Researcher: The target is the molybdopterin synthase sulfur carrier subunit from Cyanobacteriota, and the binder is a nanobody. Residues are numbered sequentially along each chain.
Target sequence: MPQDRITVTIALFAIYRDAFGVERLEREFPPQTPVKAVLEQLIAERPELAPWRELTDLGIGDGFVPPDTHLRDGDEVVLIPPVSGGSPQPQ
Starting nanobody: DVQLVESGGGVVQPGGSLRLSCVASGYTGIFWAMGWYRQAPGKEREKVAHIFENGITLYADSAKGRFTISRDESKNTVYLQMNSLRPEDTAAYYCRADDDELDAAYWGQGTLVTVSS

Predicted structure:
Amino acid sequence: MPQDRITVTIALFAIYRDAFGVERLEREFPPQTPVKAVLEQLIAERPELAPWRELTDLGIGDGFVPPDTHLRDGDEVVLIPPVSGGSPQPQ
Amino acid sequence: DVQLVESGGGVVQPGGSLRLSCVASGYTGIFWAMGWYRQAPGKEREKVAHIFENGITLYADSAKGRFTISRDESKNTVYLQMNSLRPEDTAAYYCRADDDELDAAYWGQGTLVTVSS
């Protein structure tokens, strides 16, 4: 019985939308998976995104969340690309 | 020629309310995100709330349940309704808008919020 898989929707904006060519994705994960694993899976699929790993904020539902927050079935995960005003990006 | 102009800051007592506004001008496109940040003296600028082009809203833990971000129908004006204000909410509040370029973020000059008795 495949009761141990959760499905999340991933909202993509800016560089993430451009890299994947879509505004949203669905992915499955084991229960107790931290939300940071979503970003790591997308980076594994598109390694050119790796430079943004530490600069991407994560949201679930209506809140910014810490990377170790556990996913729940049906969550909407938001990947927020870096903000230059608070980011250490070179100028 | 894009400008973001914040308004609505002021001095209020603890438990009070303020409504911040941010109007973008000189722009004809759509920002994929608009939001509010704040910076208290001697602290780093921090996220408060974001609203995205598809209507998703995200809040920092410090804002949930007390602040509400919204955007007008034109998507060039964003608001922050701040209720149940506390002294730790004292900061300069900055509007931010992001267009579809990686480094194309726009900032307002800020509006000051002071919460004190």
């Amino acid at each position: 019985m495949p009761q141990d898989r959760i499905t999340v929707t991933i909202a993509l904006f800016a560089i993430y939308r451009d890299a994947f060519g879509v505004e949203r994705l669905e992915r499955e994960f084991p229960p107790q998976t931290p939300v940071k694993a979503v970003l790591e899976q997308l980076i594994a699929e598109r390694p050119e995104l790796a430079p943004w790993r530490e600069l991407t904020d994560l949201g679930i539902g209506d809140g910014f969340v810490p990377p170790d927050t556990h996913l729940r079935d049906g969550d909407e995960v938001v990947l927020i690309p870096p903000v230059s005003g608070g980011s250490p990006q070179p100028q | 020629d894009v400008q973001l102009v914040e308004s609505g800051g002021g001095v209020v007592q603890p438990g009070g309310s303020l409504r911040l506004s941010c109007v973008a001008s000189g722009y004809t496109g759509i920002f994929w995100a608009m939001g509010w940040y704040r910076q208290a003296p001697g602290k780093e600028r921090e996220k408060v709330a974001h609203i995205f082009e598809n209507g998703i809203t995200l809040y920092a833990d410090s804002a949930k349940g007390r602040f509400t971000i919204s955007r007008d129908e034109s998507k060039n004006t964003v608001y922050l309704q701040m209720n149940s204000l506390r002294p730790e909410d004292t900061a300069a509040y900055y509007c931010r808008a992001d267009d579809d370029e990686l480094d194309a973020a726009y900032w307002g000059q800020g509006t000051l919020v002071t919460v004190s008795s």

Modeller: The structures are computed models, and whether a substitution strengthens, weakens or preserves binding is likewise a computed judgement, not a measurement.

Researcher: Take the starting nanobody as the parent sequence, meaning the best design so far. Its L58, in CDR2, packs against the target's G59, D62, G63, F64, V78 and I80. Is it true that L58F would leave binding to the target unaffected?

Modeller: No, binding is predicted to drop sharply, so L58 stays. The model gives F58 no reliable placement. Phenylalanine is as greasy as leucine, so the likely problem is shape: a flat, bulkier ring in a space that suits a compact branched chain.

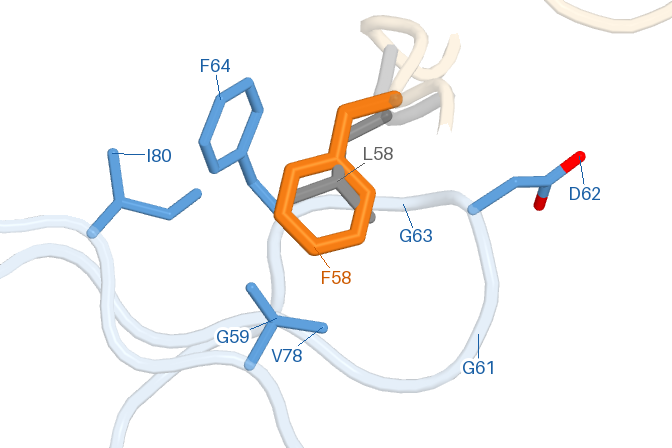
L58F, with the old side chain in gray, the new one in orange and the target's residues, including G59, D62, F64, V78 and I80, in blue. Each close-up shows one of several predicted models, with close polar atoms joined by dashes; only those that persist from model to model count as bonds in the text.

Researcher: L102 is in CDR3 and has no steady contact with the target. What's L102V likely to do to binding?

Modeller: Likely nothing; the mutant is predicted to be about level with the parent sequence, which is kept. V102 has no steady contact either. The binder's D100 no longer sits close to the target's like-charged D18, but that brings no visible benefit. A small trim to a side chain that doesn't touch the target probably matters little.

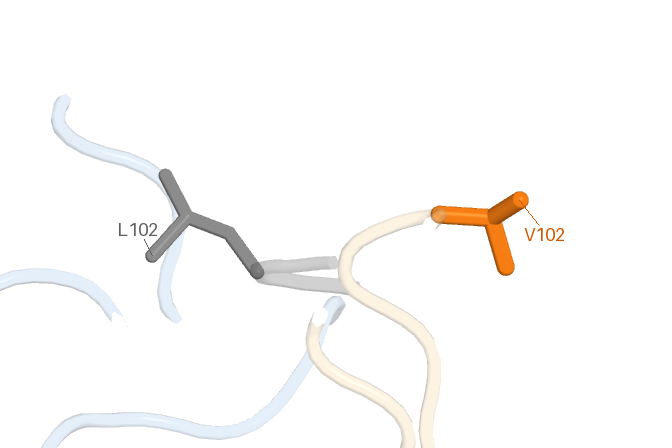
L102V, with the old binder laid onto the new pose; no target residue is close enough to be drawn.

Researcher: I56, in CDR2, packs on the target's E76 and V78. Is the I56R mutant a stronger or weaker binder than the parent sequence?

Modeller: Much weaker, by prediction, so I56 stays. Yet the modelled contacts look richer: R56 still packs on E76 and V78, forms a salt bridge with E76, and its side chain hydrogen-bonds to the backbone of G61 and E76. These contacts don't explain the loss. One possible reason is the cost of pulling a charged group out of water.

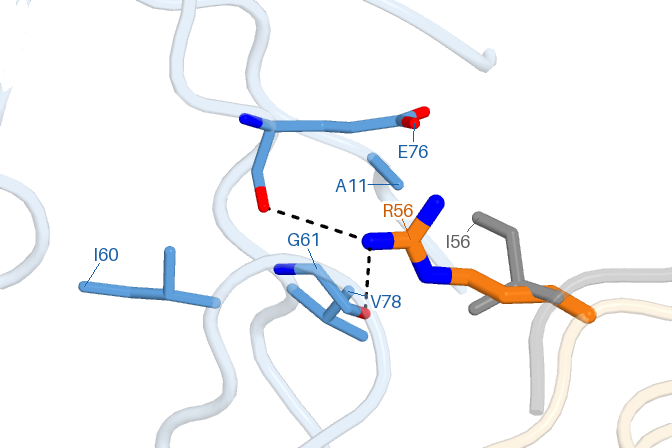
I56R beside the target's A11, I60, G61, E76 and V78.

Researcher: Evaluate how I56V, a milder change at that same position, affects this binder compared with the parent sequence.

Modeller: It probably underperforms the parent sequence, which remains in place. The predicted loss is plain, though smaller than with arginine. V56 only grazes E76 and V78, where isoleucine packs properly. Valine is one carbon shorter, so it probably fills the space less well.

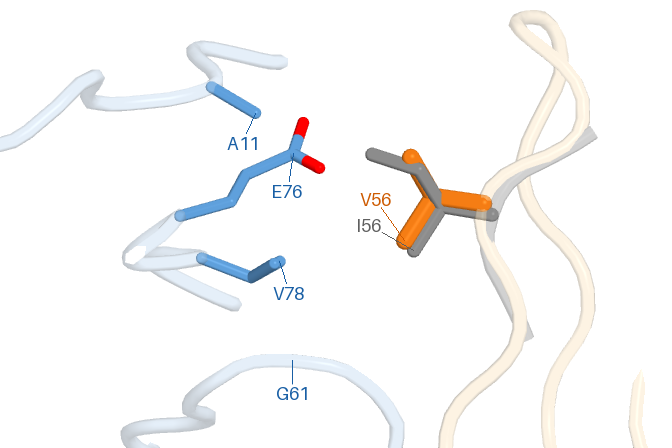
I56V beside the target's A11, G61, E76 and V78.

Researcher: Back to L58, with its packing on G59, D62, G63, F64, V78 and I80 of the target. Is L58H likely to be harmful to binding?

Modeller: Yes, likely very harmful, and L58 is retained. H58 has no dependable position in the model. Histidine is both ring-shaped and polar, and either trait could make it a poor replacement for leucine among largely greasy neighbours.

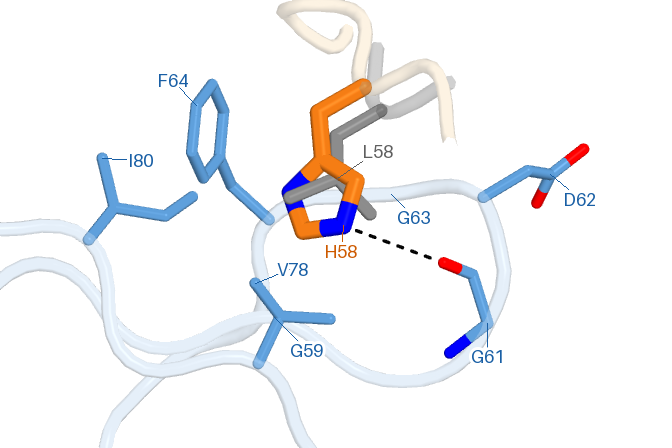
L58H beside the target's G59, D62, G63, F64, V78 and I80.

Researcher: Now three CDR2 substitutions together: E53M/N54K/Y59R. E53 packs on the target's F13 and forms a salt bridge with its R17, N54 packs on F13, and Y59 pairs backbone to backbone with D62 and F64. Is it true that this mutant would bind the target as well as before?

Modeller: No, binding is expected to fall steeply, and none of the three is carried forward. The model can't place any of the new residues with confidence. Losing E53's negative charge while adding two positive ones near the target's R17 may contribute, but the trial can't separate the three effects.

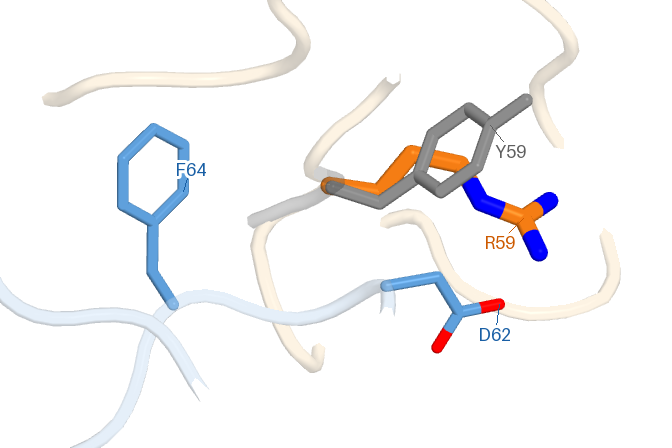
Y59R, from the triple mutant, beside the target's D62 and F64.

Researcher: What's E53T/Y59G likely to do to binding? The parent sequence still has E53 on F13 and R17, and Y59 in its backbone pairing with D62 and F64.

Modeller: Likely diminish it, and by a large margin, so both original residues stay. G59 keeps the backbone pairing, while T53 merely brushes F13 and can't form a salt bridge with R17. Glycine may also loosen the strand, but the share of each substitution is unknown.

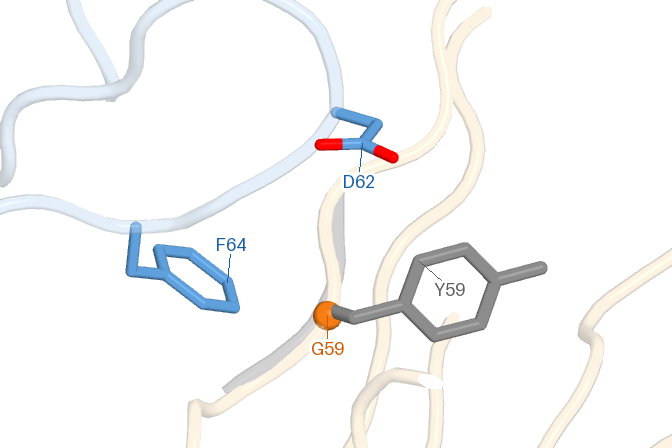
Y59G, from the double mutant, beside the target's D62 and F64.

Researcher: Is the L58Y/Y59M mutant a stronger or weaker binder than the parent sequence? L58 fills the space around G59, D62, G63, F64, V78 and I80, and Y59 pairs through its backbone with D62 and F64.

Modeller: Far weaker, according to the prediction, and neither substitution is kept. Both new residues lack a trustworthy pose. Tyrosine brings another large ring to position 58, which probably fits as poorly as phenylalanine, though the part played by Y59M can't be isolated.

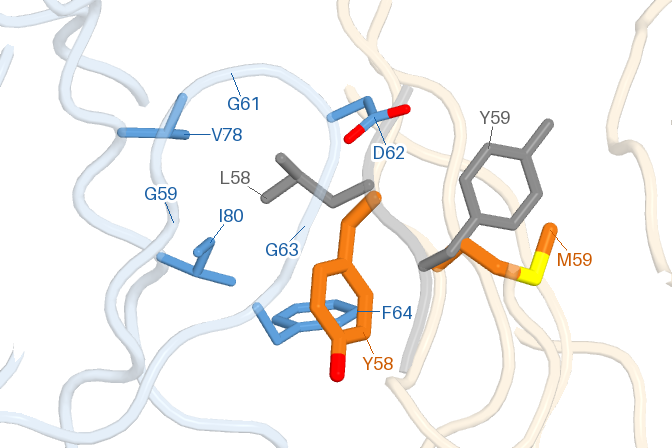
L58Y/Y59M, laid onto the earlier design's pose, beside the target's G59, D62, F64, V78 and I80.

Researcher: Evaluate how E53D/A105G affects this binder compared with the parent sequence. E53 packs on F13 and bridges to R17; A105, in CDR3, just touches the target's S84.

Modeller: It probably outperforms the parent sequence, and the double mutant becomes the new parent. D53 keeps the salt bridge with R17 but gives up the packing on F13, and D100's own salt bridge with R17 disappears. G105 now pairs backbone to backbone with S84. Glycine's small size may allow that closer approach, but the gain can't be credited to either substitution alone.

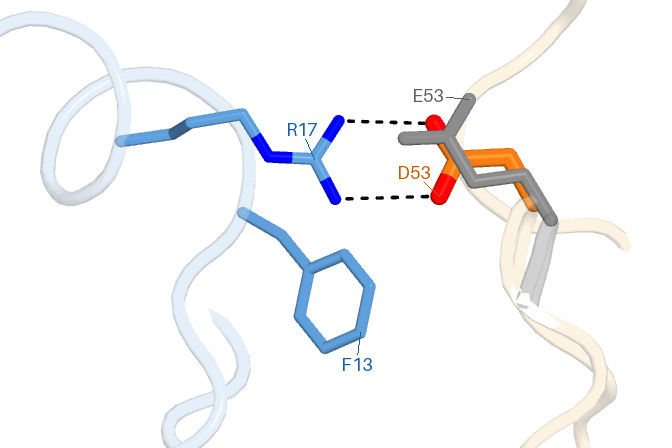
E53D beside the target's F13 and R17.

Researcher: A33 is in CDR1, with no steady target contact. Is A33L likely to be harmful to binding?

Modeller: No, likely beneficial, and L33 joins the parent sequence. In the model it only grazes the target's I80, too slight a contact to account for the gain by itself. The larger greasy side chain may also help by filling space within the nanobody.

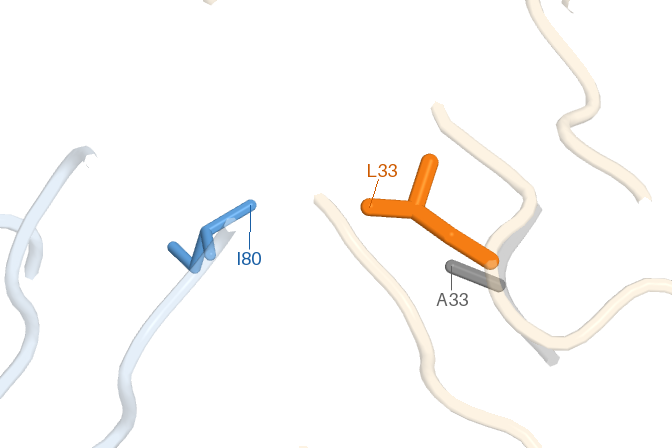
A33L beside the target's I80.

Researcher: A104, in CDR3, lightly touches the target's V83 and G85. Is it true that A104V would leave binding unaffected?

Modeller: Yes, essentially unaffected by prediction, so the parent sequence keeps A104. V104 has light contacts with V83, S84 and G86. The extra bulk shifts which residues are touched without producing firm packing, which probably explains the flat result.

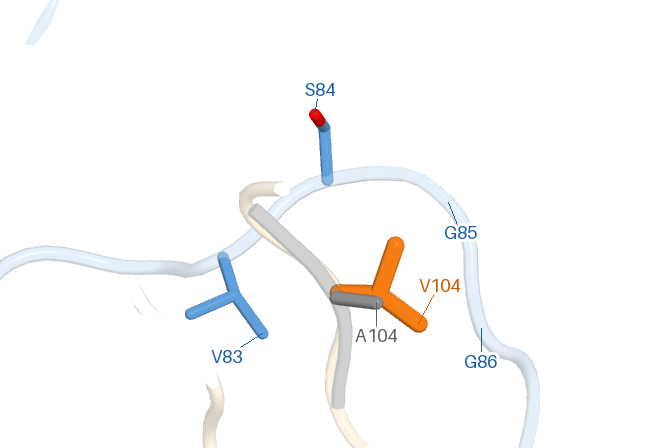
A104V beside the target's V83, S84, G85 and G86.

Researcher: What's H50Y/R96Y/D103Y likely to do to binding? H50 packs on the target's F64, R96 lightly touches V83, and D103 hydrogen-bonds to S84 through its own backbone.

Modeller: Likely nothing overall, and the parent sequence stands. Y50 packs on F64 and I80. Y96 packs on V83 and G85, and its side chain hydrogen-bonds to the backbone of S84 and G85. D98 gains hydrogen bonds to S84 too. Against that, Y103 has only a slight touch on S84. The added contacts don't show up as stronger predicted binding, and the model doesn't reveal why.

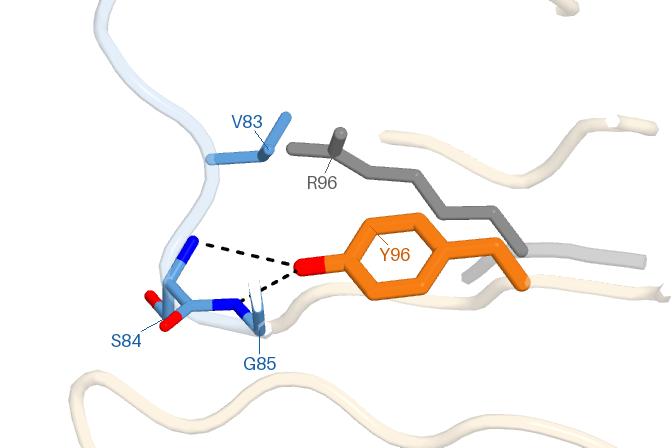
R96Y, from the triple mutant, beside the target's V83, S84 and G85.

Researcher: Is the W32D/D98T/G105P mutant a stronger or weaker binder than the parent sequence? W32, in CDR1, packs on F13, A14, P81 and V83; D98 packs on V83; G105 pairs backbone to backbone with G85 and G86.

Modeller: Much weaker, as predicted, and all three original residues remain. None of the replacements has a confident position. Aspartate in place of tryptophan swaps a broad greasy surface for a small charged one, a likely contributor, but proline's rigid backbone at 105 could matter as well.

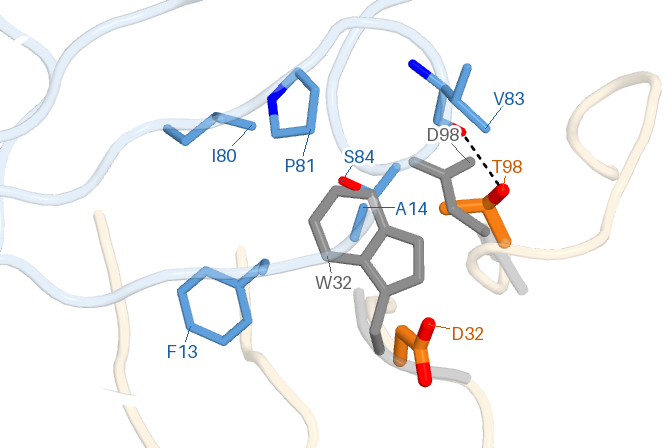
W32D and D98T beside the target's F13, A14, P81, V83 and S84.

Researcher: Evaluate how W32T/D98I/D100V affects this binder compared with the parent sequence. W32 and D98 have the contacts just described, and D100 packs on the target's A14 while lying near like-charged D18.

Modeller: It probably underperforms the parent sequence by a wide margin, so nothing changes. I98 still packs on V83, and V100 packs on A14 and P81. E101 even forms a salt bridge with R17, though D53 loses its own. T32, however, has no steady contact. Losing the tryptophan's greasy surface is the likeliest cause, though three substitutions came together.

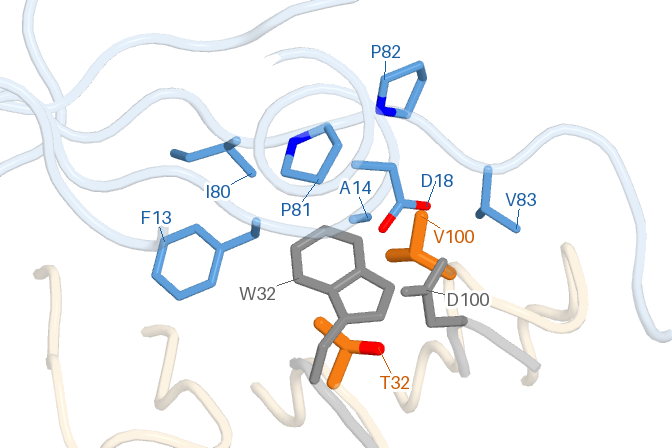
W32T and D100V beside the target's F13, A14, D18, P81 and V83.

Researcher: F52, in CDR2, packs on F13, V78 and I80, while R96 lightly touches V83. Is F52I/R96W likely to be harmful to binding?

Modeller: Yes, likely very harmful, and both substitutions are dropped. I52 keeps F13 and I80 but loses V78. W96 packs on V83. Elsewhere, D100 replaces D53 as the salt-bridge partner of R17, and D103's backbone hydrogen bond to S84 is lost. Isoleucine offers less surface than phenylalanine, a possible reason, but the two changes aren't separated.

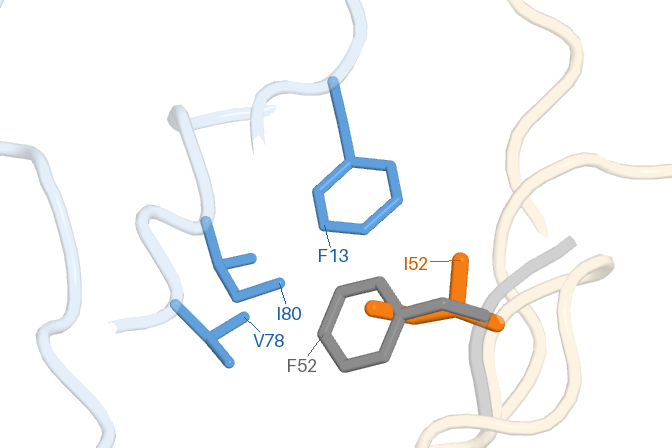
F52I beside the target's F13, V78 and I80.

Researcher: Is it true that W32F/D99S/A104V would leave binding unaffected? W32 packs on F13, A14, P81 and V83, D99 has no steady contact, and A104 lightly touches V83 and G85.

Modeller: No, binding is predicted to rise, and all three substitutions enter the parent sequence. F32 packs on the same four residues, S99 just touches V83, and V104 now packs on G85 and G86. D103 packs on S84, hydrogen-bonds to its backbone through the side chain, and pairs backbone to backbone with G85. Phenylalanine probably works because it stays aromatic and greasy. A104V alone was neutral earlier, so the gain belongs to the combination.

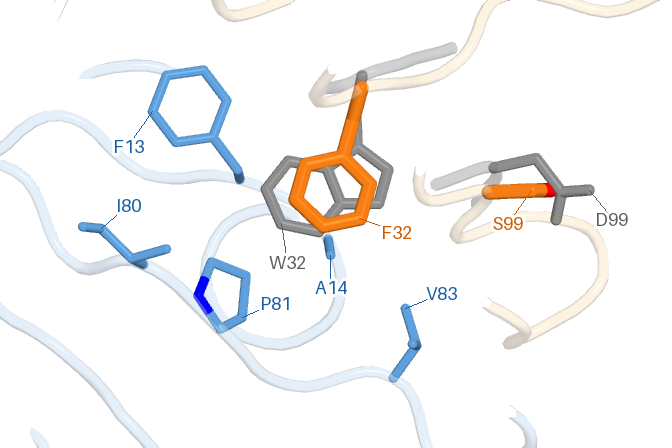
W32F and D99S beside the target's F13, A14, I80, P81 and V83.

Researcher: What's D53N likely to do to binding, given D53's salt bridge with the target's R17?

Modeller: Likely nothing, so D53 is kept. N53 loses the salt bridge and only brushes F13, yet predicted binding holds. That salt bridge probably contributes little, perhaps because its attraction is offset by the cost of taking charges out of water.

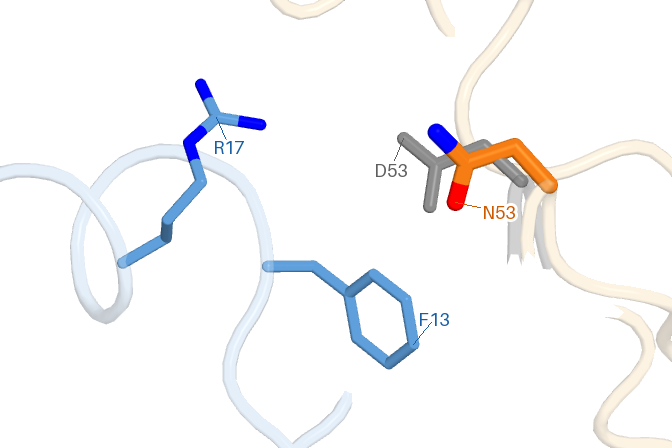
D53N beside the target's F13 and R17.

Researcher: Is the D53Y/N54Y mutant a stronger or weaker binder than the parent sequence? D53 bridges to R17, and N54 packs on F13.

Modeller: Weaker, by prediction, and neither tyrosine is retained. Y53 lightly touches R17 and E23, while Y54 packs on E23 and hydrogen-bonds to it. The pair gives up N54's packing on F13 for contacts with a charged residue, probably a poor exchange, though the two aren't tested apart.

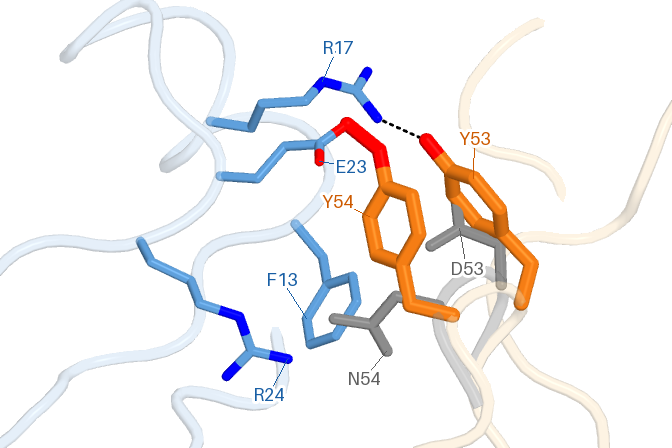
D53Y/N54Y beside the target's F13, R17, E23 and R24.

Researcher: L58 still packs on G59, D62, G63, F64, V78 and I80. Evaluate how L58R affects this binder compared with the parent sequence.

Modeller: It probably underperforms the parent sequence by a large margin, and L58 stays. R58 can't be placed confidently. A long, charged chain is likely a poor substitute for leucine in this mostly greasy setting.

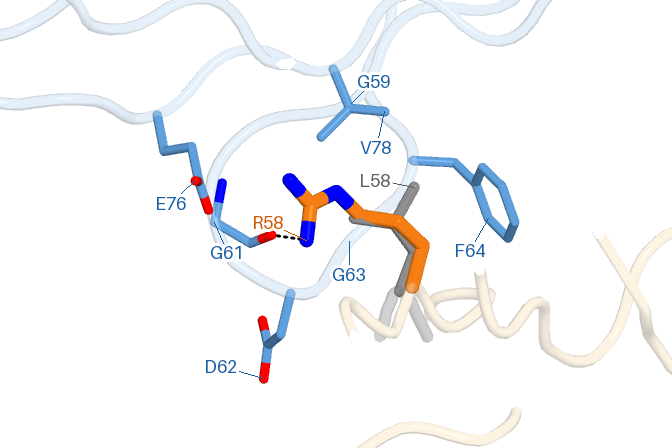
L58R beside the target's G59, D62, G63, F64, E76 and V78.

Researcher: Which design is the overall best, then?

Modeller: The W32F/D99S/A104V mutant, which also carries E53D, A105G and A33L from earlier. It is predicted to bind far better than the starting nanobody.
Final nanobody: DVQLVESGGGVVQPGGSLRLSCVASGYTGIFFLMGWYRQAPGKEREKVAHIFDNGITLYADSAKGRFTISRDESKNTVYLQMNSLRPEDTAAYYCRADSDELDVGYWGQGTLVTVSS

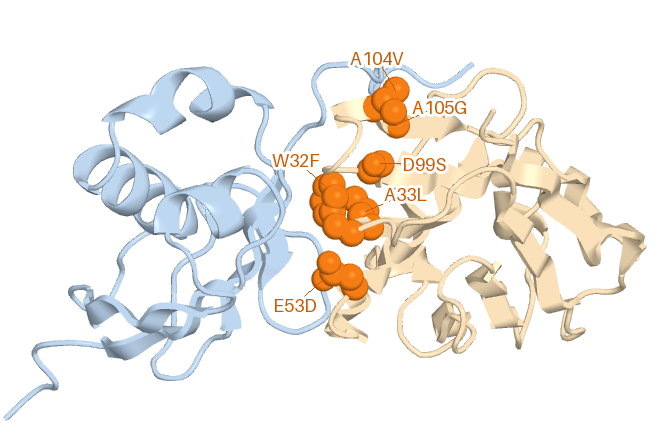
The whole final complex, with the target in pale blue, the binder in pale orange and the side chains that differ from the start as orange spheres.

Researcher: What does this target want from a binder?

Modeller: The predictions favor a greasy CDR2 core. Position 58 needs leucine: phenylalanine, histidine and arginine each fail there alone, and tyrosine fails alongside Y59M. Position 56 favors isoleucine, since valine is too slight and arginine does worse despite its extra contacts. F52 is best kept, though its one replacement came with another change.

Position 32 should probably stay aromatic, to cover the target's F13, A14, P81 and V83. Phenylalanine serves within a successful combination, while aspartate and threonine appear only in failing ones. At 53, aspartate and asparagine perform alike, so a charge facing R17 seems optional; bulky tyrosines at 53 and 54 are better avoided. Y59 is safest unchanged, although its replacements were never tested alone.

Along the target's S84 to G86, the CDR3 backbone does much of the work. Small glycine at 105 and valine at 104 suit the best design, but neither has a proven gain of its own, and proline at 105 is a risk. The wider caution is that added hydrogen bonds or salt bridges don't guarantee stronger predicted binding: here, a well-filled greasy core appears to matter more.